The binder, a nanobody, covered a patch on a NUDIX hydrolase from Actinomycetes where several strands, short helical stretches and a loop near the C-terminus came together. The patch mixed hydrophobic side chains, exposed backbone and charged groups.

Target sequence: MTNLRGNPCDNTSVGVLITDPAGRLLLLRRATAPVGMAPVAGHVDDHGTPADAARREVTEEVGLTVRTLDPVADGWRPNACRRRPGPRGTGHHWFVYRAAVTGAVRADPEAAHEVGWYTPDEVRDLADRTVAHARGHVGAERFAEAPGIEPVWLRFLHDLALVDTATADLAAVDALAAGRPPRPRA

Starting binder sequence: QVQLQESGGGLVQAGGSLRLSCAASGSLSNINGMGWYRQAPGKQRELVAAINFLGIPNYANSVKGRFTISRDNAANTVYLQMNSLKPEDTAVYYCNVRDLSGDFIVTDYWGQGTQVTVSS

Here is the predicted structure of the unmutated complex.
Amino acid sequence: MTNLRGNPCDNTSVGVLITDPAGRLLLLRRATAPVGMAPVAGHVDDHGTPADAARREVTEEVGLTVRTLDPVADGWRPNACRRRPGPRGTGHHWFVYRAAVTGAVRADPEAAHEVGWYTPDEVRDLADRTVAHARGHVGAERFAEAPGIEPVWLRFLHDLALVDTATADLAAVDALAAGRPPRPRA
Amino acid sequence: QVQLQESGGGLVQAGGSLRLSCAASGSLSNINGMGWYRQAPGKQRELVAAINFLGIPNYANSVKGRFTISRDNAANTVYLQMNSLKPEDTAVYYCNVRDLSGDFIVTDYWGQGTQVTVSS
């Protein structure tokens, strides 16, 4: 095992959907690349099972305690990573969970610039920002100032019926998630 | 495979109400969303309302406050209560069920459509 400063990508990530009783979704404004709003997420690394990693990420990133953790979906996505490439190339096998939590939100500033609860309408507005950026209508600087959903997460939220995004727009979002530059409007 | 049974469409005067239902049956892995889309002549199909596996609804802006989506998980049935109908709501309404299987394989199932006509 090579232990350089900063682990290479292990090609395995978890994501955790947390909602409140009003139906709002917990999202973080990511402090690291890729830019965007996302649920709690992180690499599994050597932190045990994906479920173990999911519990750890919730506590570390937002200070909440997981009461229940239910698998929702898992599978491969060829999304870009800020780390050096892993043995499986570009992408991650994602394990997505839903969690019931206790405690008060306390953001880890290394993980997030801000954390908040977002209504379905607000999630849709954030998704629209991501589509605009993916289609080349909003440049990288303006997207960083007022981000939408992190691109791979927009794909997940769409697939999980948490937001509705047109098929043609999703193709642009997928390309952005894979690290390709935004495409201009055709 | 999956079968969708839609009902509840028809002709109604402006200001009236209709209730659509859609029951899903067959080989389902994990229904993650159910809802309705609509298509008027010469227009693209658009979302009307959907409800996800967390029970959270999502509405098009044009129907908020007038339409209500609900889901009976035990019966795999979704309902759309449409109040204060306007002529602009005239369209074919299609039930949609989104099933998610392993490896993020998303399958969308569509109903045959039910006509809703709102007269002045």

Every structure and binding effect described here was computed rather than measured. Residues are numbered sequentially along each chain, not by an antibody scheme.

At the start, the binder's CDR3 lay against target residues A73 to W76, W94 and F156 to D159. CDR1 met the target's D159 and L160, while CDR2 stretched from V72 and A161 to P120 and R124. Framework residues reached the target's D121 and D164. Both chains have an arginine at position 98.

## Step 1: R98G/L100E

The R98G/L100E pair was predicted to reduce affinity sharply. The binder's R98 had hydrogen-bonded to both the backbone and side chain of target H158, while L100 grazed the target's A73 and L160. Glycine removed that reach, and glutamate brought charge to a greasy spot. The variant could not be placed reliably, so these explanations are inferences.

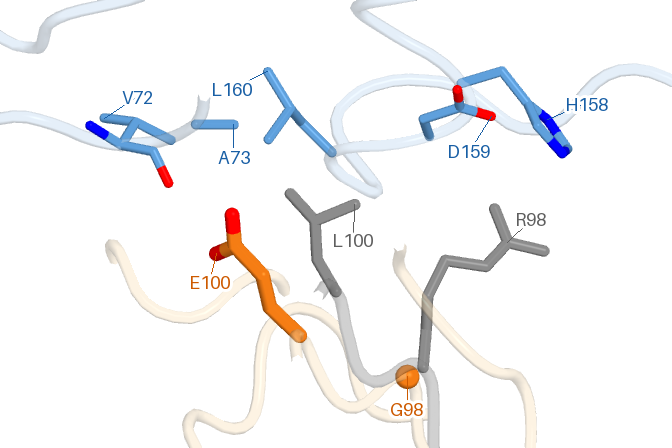
R98G/L100E laid onto the earlier pose near target A73, H158 and L160, with old side chains gray, new ones orange and target residues blue. The close-ups each come from a single predicted structure, whose polar contacts are dashed; the text counts only contacts that most of the models share.

## Step 2: I56L/F104A

The modelling suggested that I56L/F104A weakened binding. The binder's F104 had rested on target A73, D74, G75, W94 and F156, a surface that alanine could only skim. Leucine at 56 kept the target's G23 but lost P120. Either loss of packing could have contributed.

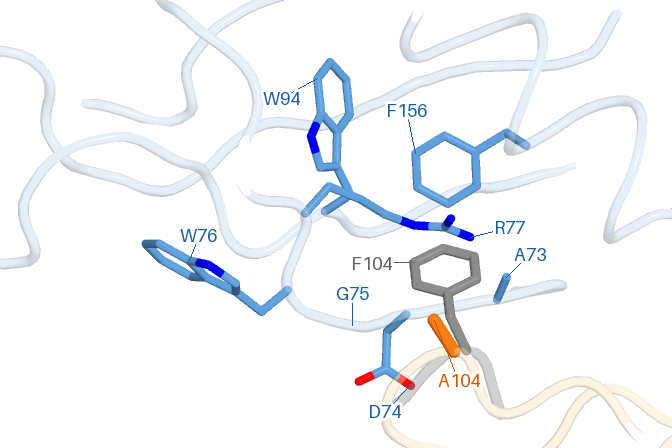
F104A beside target A73, D74, G75, W94 and F156.

## Step 3: N52T/R98G

With N52T/R98G applied, predicted binding fell steeply. The binder's N52 had hydrogen-bonded to the backbone of target A161, and glycine at 98 again removed the side chain that held target H158. No dependable pose emerged. Sharing R98G with step 1 made the arginine a suspect, although neither step isolated it.

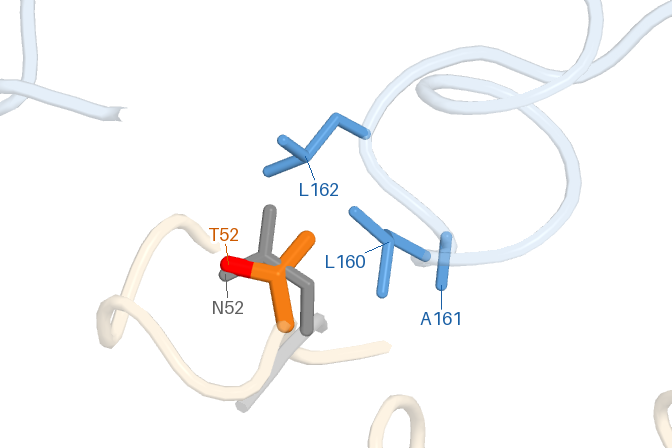
N52T beside target L160, A161 and L162.

## Step 4: G102T/V106P

G102T/V106P greatly lowered the computed affinity. Threonine at 102 only brushed target D74, as glycine had, while proline at 106 gave up valine's packing on target D159. The binder's D103 also lost its bond to the backbone of target W76, and F104 left target W94. Both replacements restrict the backbone and may have bent CDR3 out of shape.

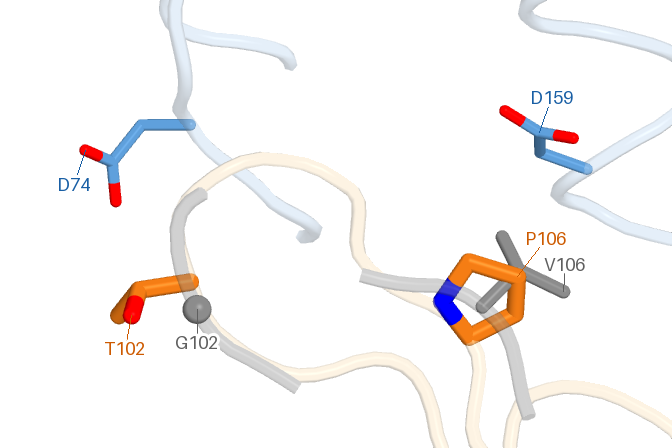
G102T/V106P with target D74 and D159.

## Step 5: I56V/V106K

I56V/V106K was expected to weaken binding severely. The shorter valine at 56 lost the target's G23 and P120. Lysine at 106 formed a salt bridge with target D159, but the binder's N32 and N52 lost their bonds to the target backbone. An exposed salt bridge competes with water and may have been poor compensation.

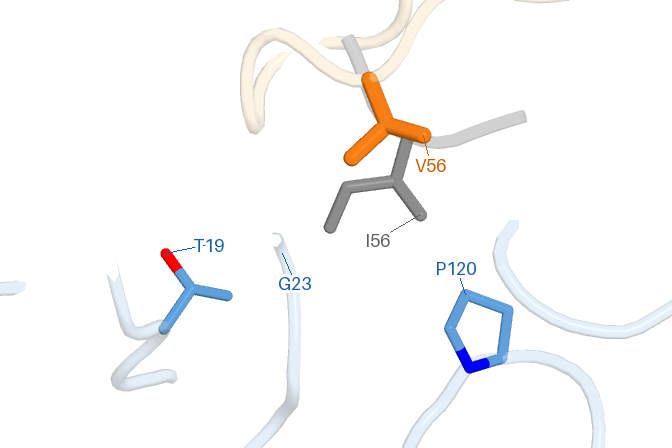
I56V near target T19, G23 and P120.

## Step 6: R98Y/F104I

Once R98Y/F104I was introduced, modelled binding dropped a long way, and no trustworthy pose remained. Tyrosine lacks the flexible, multiple hydrogen-bond donors that arginine had offered target H158. Isoleucine is hydrophobic but lacks the flat ring that had met the target's W94 and F156. Their separate effects could not be resolved.

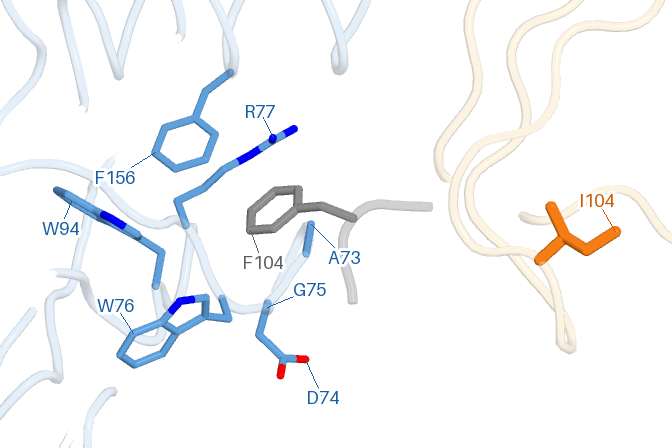
F104I laid onto the earlier pose beside target A73 to R77, W94 and F156.

## Step 7: G33K

The G33K replacement reduced predicted affinity. Lysine packed on target A161, which glycine had hardly reached, and the binder's N30 and F53 found new contacts. However, binder N52 came off A161, N58 lost its bond to target R124, and K64 lost its salt bridge with target D121. The long, charged side chain probably displaced its neighbours.

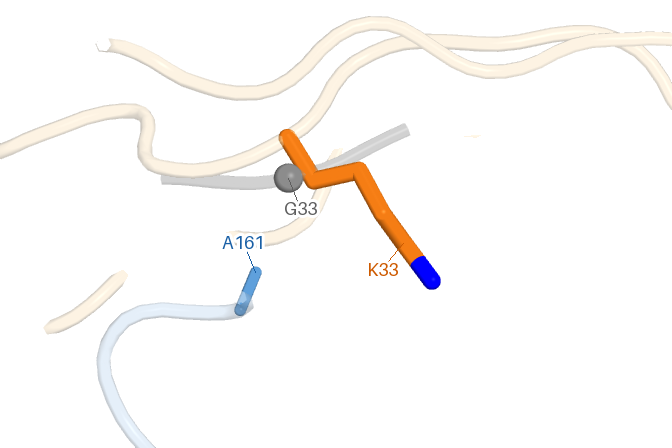
G33K beside target A161.

## Step 8: L100Y/F104K

The calculations indicated that L100Y/F104K weakened binding greatly. Tyrosine at 100 improved on leucine's glancing contact, packing on target A73 and bonding to the backbone of D74. Lysine at 104, however, made only faint contact with target D74 to R77. The lost aromatic packing, and a positive charge near R77, plausibly outweighed the gain.

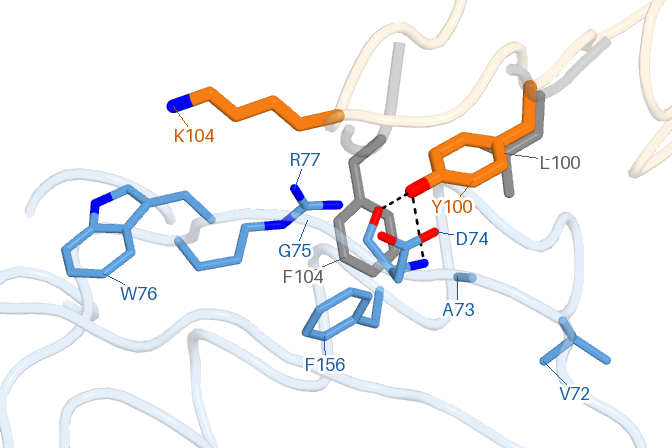
L100Y/F104K with target V72 to R77 and F156.

## Step 9: F104Q

With F104Q alone, predicted binding went down. Glutamine still lay against the target's D74, G75 and F156 and added a hydrogen bond to R77, but it lost A73 and W94. The binder's neighbouring D103 lost both its bonds to the target backbone. This isolated replacement suggested that the phenyl ring both covered the site and steadied the loop.

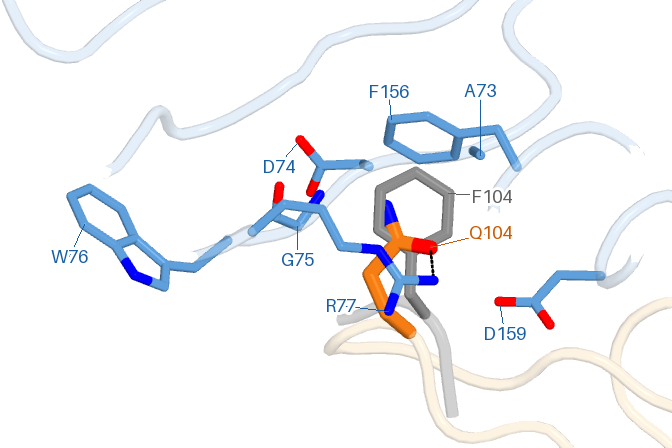
F104Q beside target A73 to R77 and F156.

## Step 10: L100I/D103V

The L100I/D103V pair lowered modelled affinity. Isoleucine at 100 packed more firmly on target L160, but valine at 103 kept neither of aspartate's bonds to the backbone of target D74 and W76. The binder's F104 shifted from target W94 toward L160. Losing those polar attachments may have let CDR3 slip.

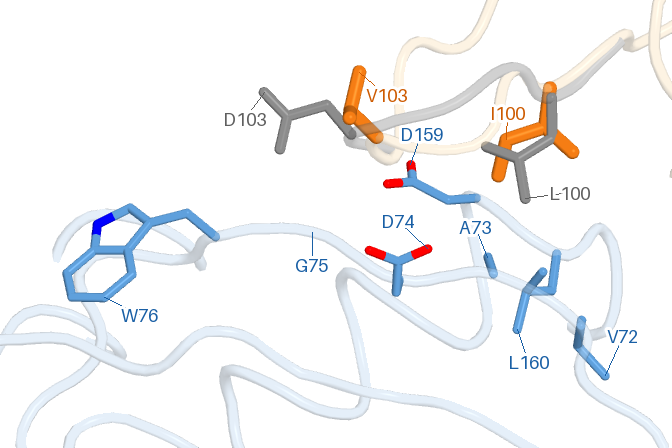
L100I/D103V with target D74, G75, W76 and L160.

## Step 11: N32R/F53N

N32R/F53N was expected to weaken binding markedly. Arginine at 32 moved to target V72, abandoning asparagine's contacts with D159 and L160. Asparagine at 53 only grazed the target's R98, whereas phenylalanine had packed on V72 and L160. A small polar group probably covered that hydrophobic pair poorly, though the arginine may share the blame.

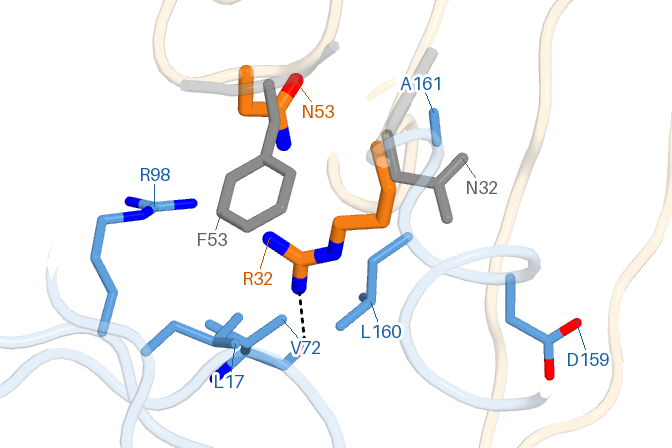
N32R/F53N among target V72, R98, D159 and L160.

## Step 12: F104H/V106Y

When F104H/V106Y was applied, computed binding fell heavily, and the binder had no reliable placement. Histidine offered a smaller, more polar ring to the surface around target F156. Tyrosine added bulk where valine had fitted against target D159. Either could have disturbed CDR3.

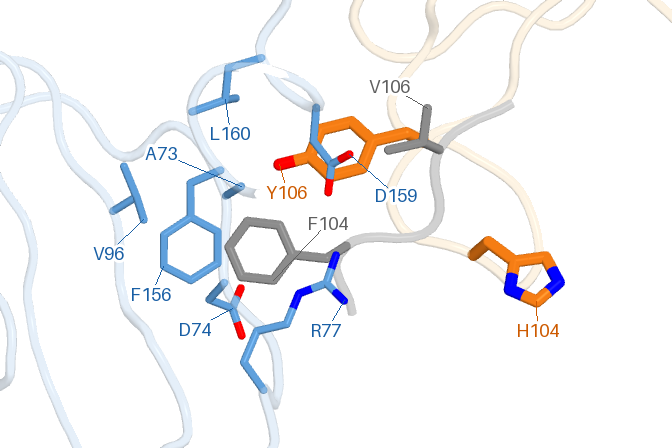
F104H/V106Y laid onto the earlier pose near target A73, D74, F156 and D159.

## Step 13: Y59M/I105T

Y59M/I105T enhanced predicted affinity and became the running best. Methionine at 59 kept tyrosine's hydrogen bond to target R124, which came from the binder's backbone and so needed no particular side chain. Position 105 had no lasting target contact before or after. The contacts did not explain the gain.

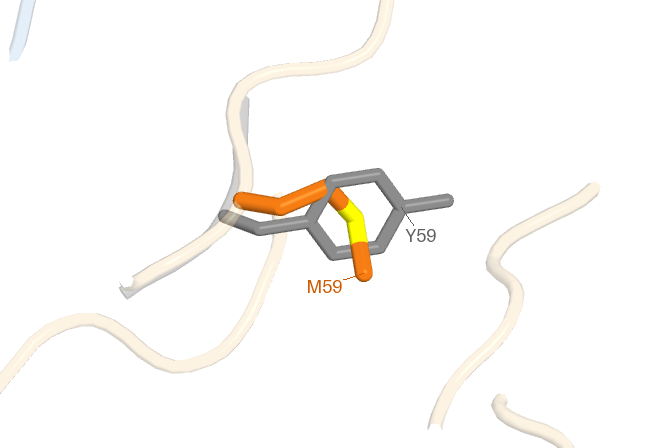
Y59M, with no target residue close enough to be drawn.

## Step 14: N52S/P57I

The modelling suggested that N52S/P57I strengthened binding, and it joined Y59M/I105T in the running best. Serine at 52 gave up asparagine's contacts with target A161 but kept L162, while position 57 still only skimmed target P120. The binder's L54 gained packing on target L17 and L162, and I56 on P120, although N58 and M59 lost bonds to target R124. A smaller residue and the removal of proline may have let CDR2 settle onto the hydrophobic surface.

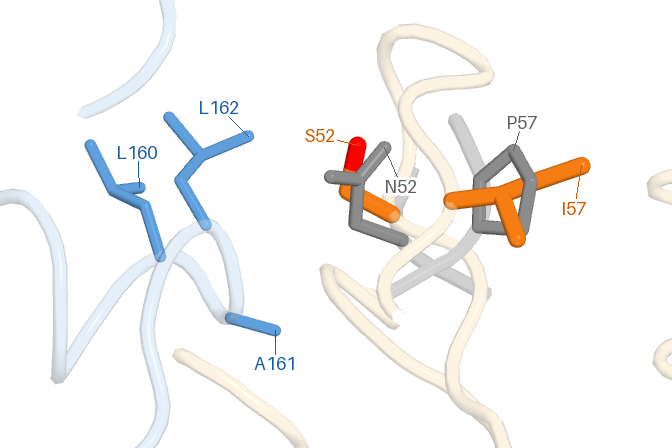
N52S/P57I with target L160, A161 and L162.

## Step 15: I57F/V106H

With I57F/V106H added, predicted binding went down. Phenylalanine at 57 came no closer to engaging target P120 than isoleucine had. Histidine at 106 traded valine's packing on target D159 for a hydrogen bond, and the binder's F104 lost contact with target R77. As in step 5, a polar link to D159 came in a less favored design.

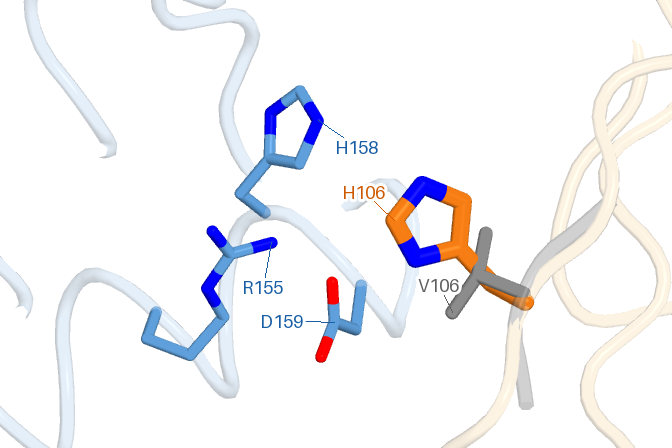
V106H beside target R155, H158 and D159.

## Step 16: N32E/D103Y

The N32E/D103Y pair cut computed affinity drastically. Glutamate at 32 still packed on target L160 but brought negative charge near D159, a possible repulsion. Tyrosine at 103 kept the backbone bond to target D74 and reached H93, yet lost the bond to W76. As in step 10, the binder's F104 came away from target W94.

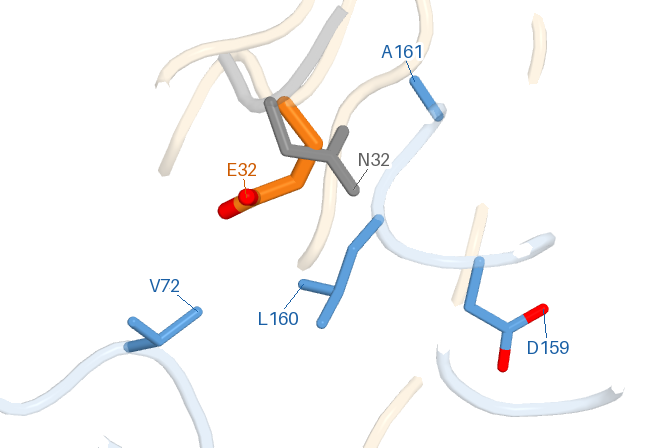
N32E near target V72, D159, L160 and A161.

## Step 17: N32V/N58A

N32V/N58A was expected to leave binding about unchanged and was not carried forward. Valine at 32 packed on target L160 as asparagine had. Alanine at 58 lost a bond to the backbone of target L162, while the binder's F53 gained one to the target's R98. The binder's K64 also moved away from the like-charged target R124, so gains and losses may have cancelled.

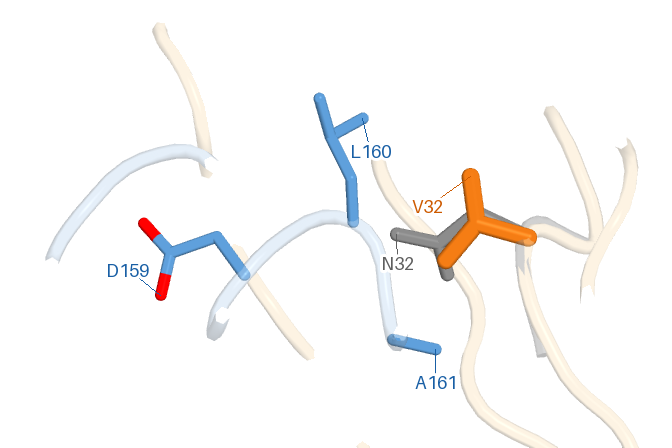
N32V beside target D159, L160 and A161.

## Step 18: G33A

With G33A applied, predicted binding went up, giving a new running best. Alanine only lightly touched the target's L160 and A161. The binder's I31 gained packing on target V72, F53 packed on the target's R98, and N58 switched its bond from target L162 to R124, while N32 and S52 each lost packing. A methyl group may have steadied CDR1 without the crowding inferred for lysine.

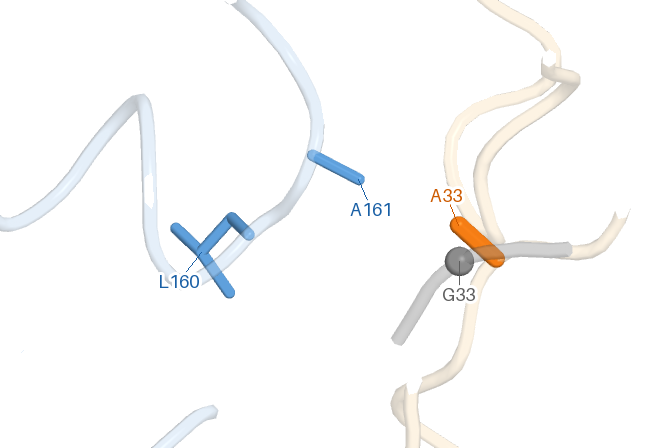
G33A beside target L160 and A161.

## What the target wanted

The best design overall combined G33A/N52S/P57I/Y59M/I105T. It was predicted to bind far better than the start, with a confidently modelled interface.

Final binder sequence: QVQLQESGGGLVQAGGSLRLSCAASGSLSNINAMGWYRQAPGKQRELVAAISFLGIINMANSVKGRFTISRDNAANTVYLQMNSLKPEDTAVYYCNVRDLSGDFTVTDYWGQGTQVTVSS

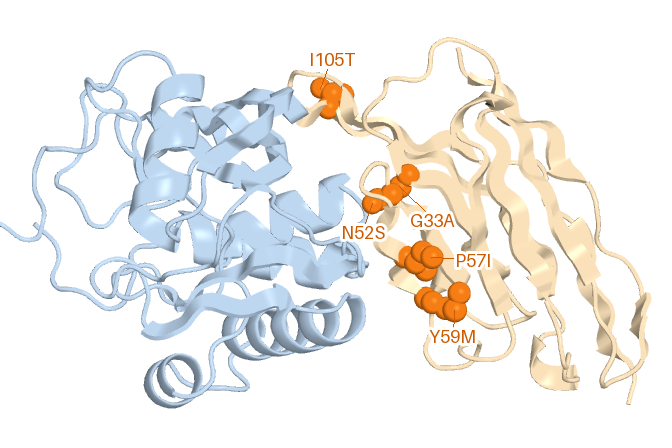
The final complex, with the target pale blue, the binder pale orange and side chains that differ from the start as orange spheres.

The predictions favored keeping the central contacts and adjusting their surroundings. In the final binder, F104 spread over target A73, D74, R77, V96 and F156, and its ring was preferred to glutamine in the one isolated comparison. Binder R98 held the backbone of target H158, and compact V106 lay on D159. Hydrophobic I31, F53, L54, I56 and L100 together covered the target's V72, L160, L162 and P120. At the polar rim, binder Y37 bonded to target D164, K64 paired with D121, and N58, N61 and the M59 backbone engaged R124.

The favored designs had small side chains at binder positions 33 and 52 and kept G102 and D103, although the final bond to the backbone of target D74 came from G102. The predictions argued against lysine at 33 and, with the caution that most replacements came in pairs, against charge at 32, smaller or polar groups at 53 and 104, and replacing R98, D103 or V106. New hydrogen bonds and salt bridges generally did not make up for lost packing.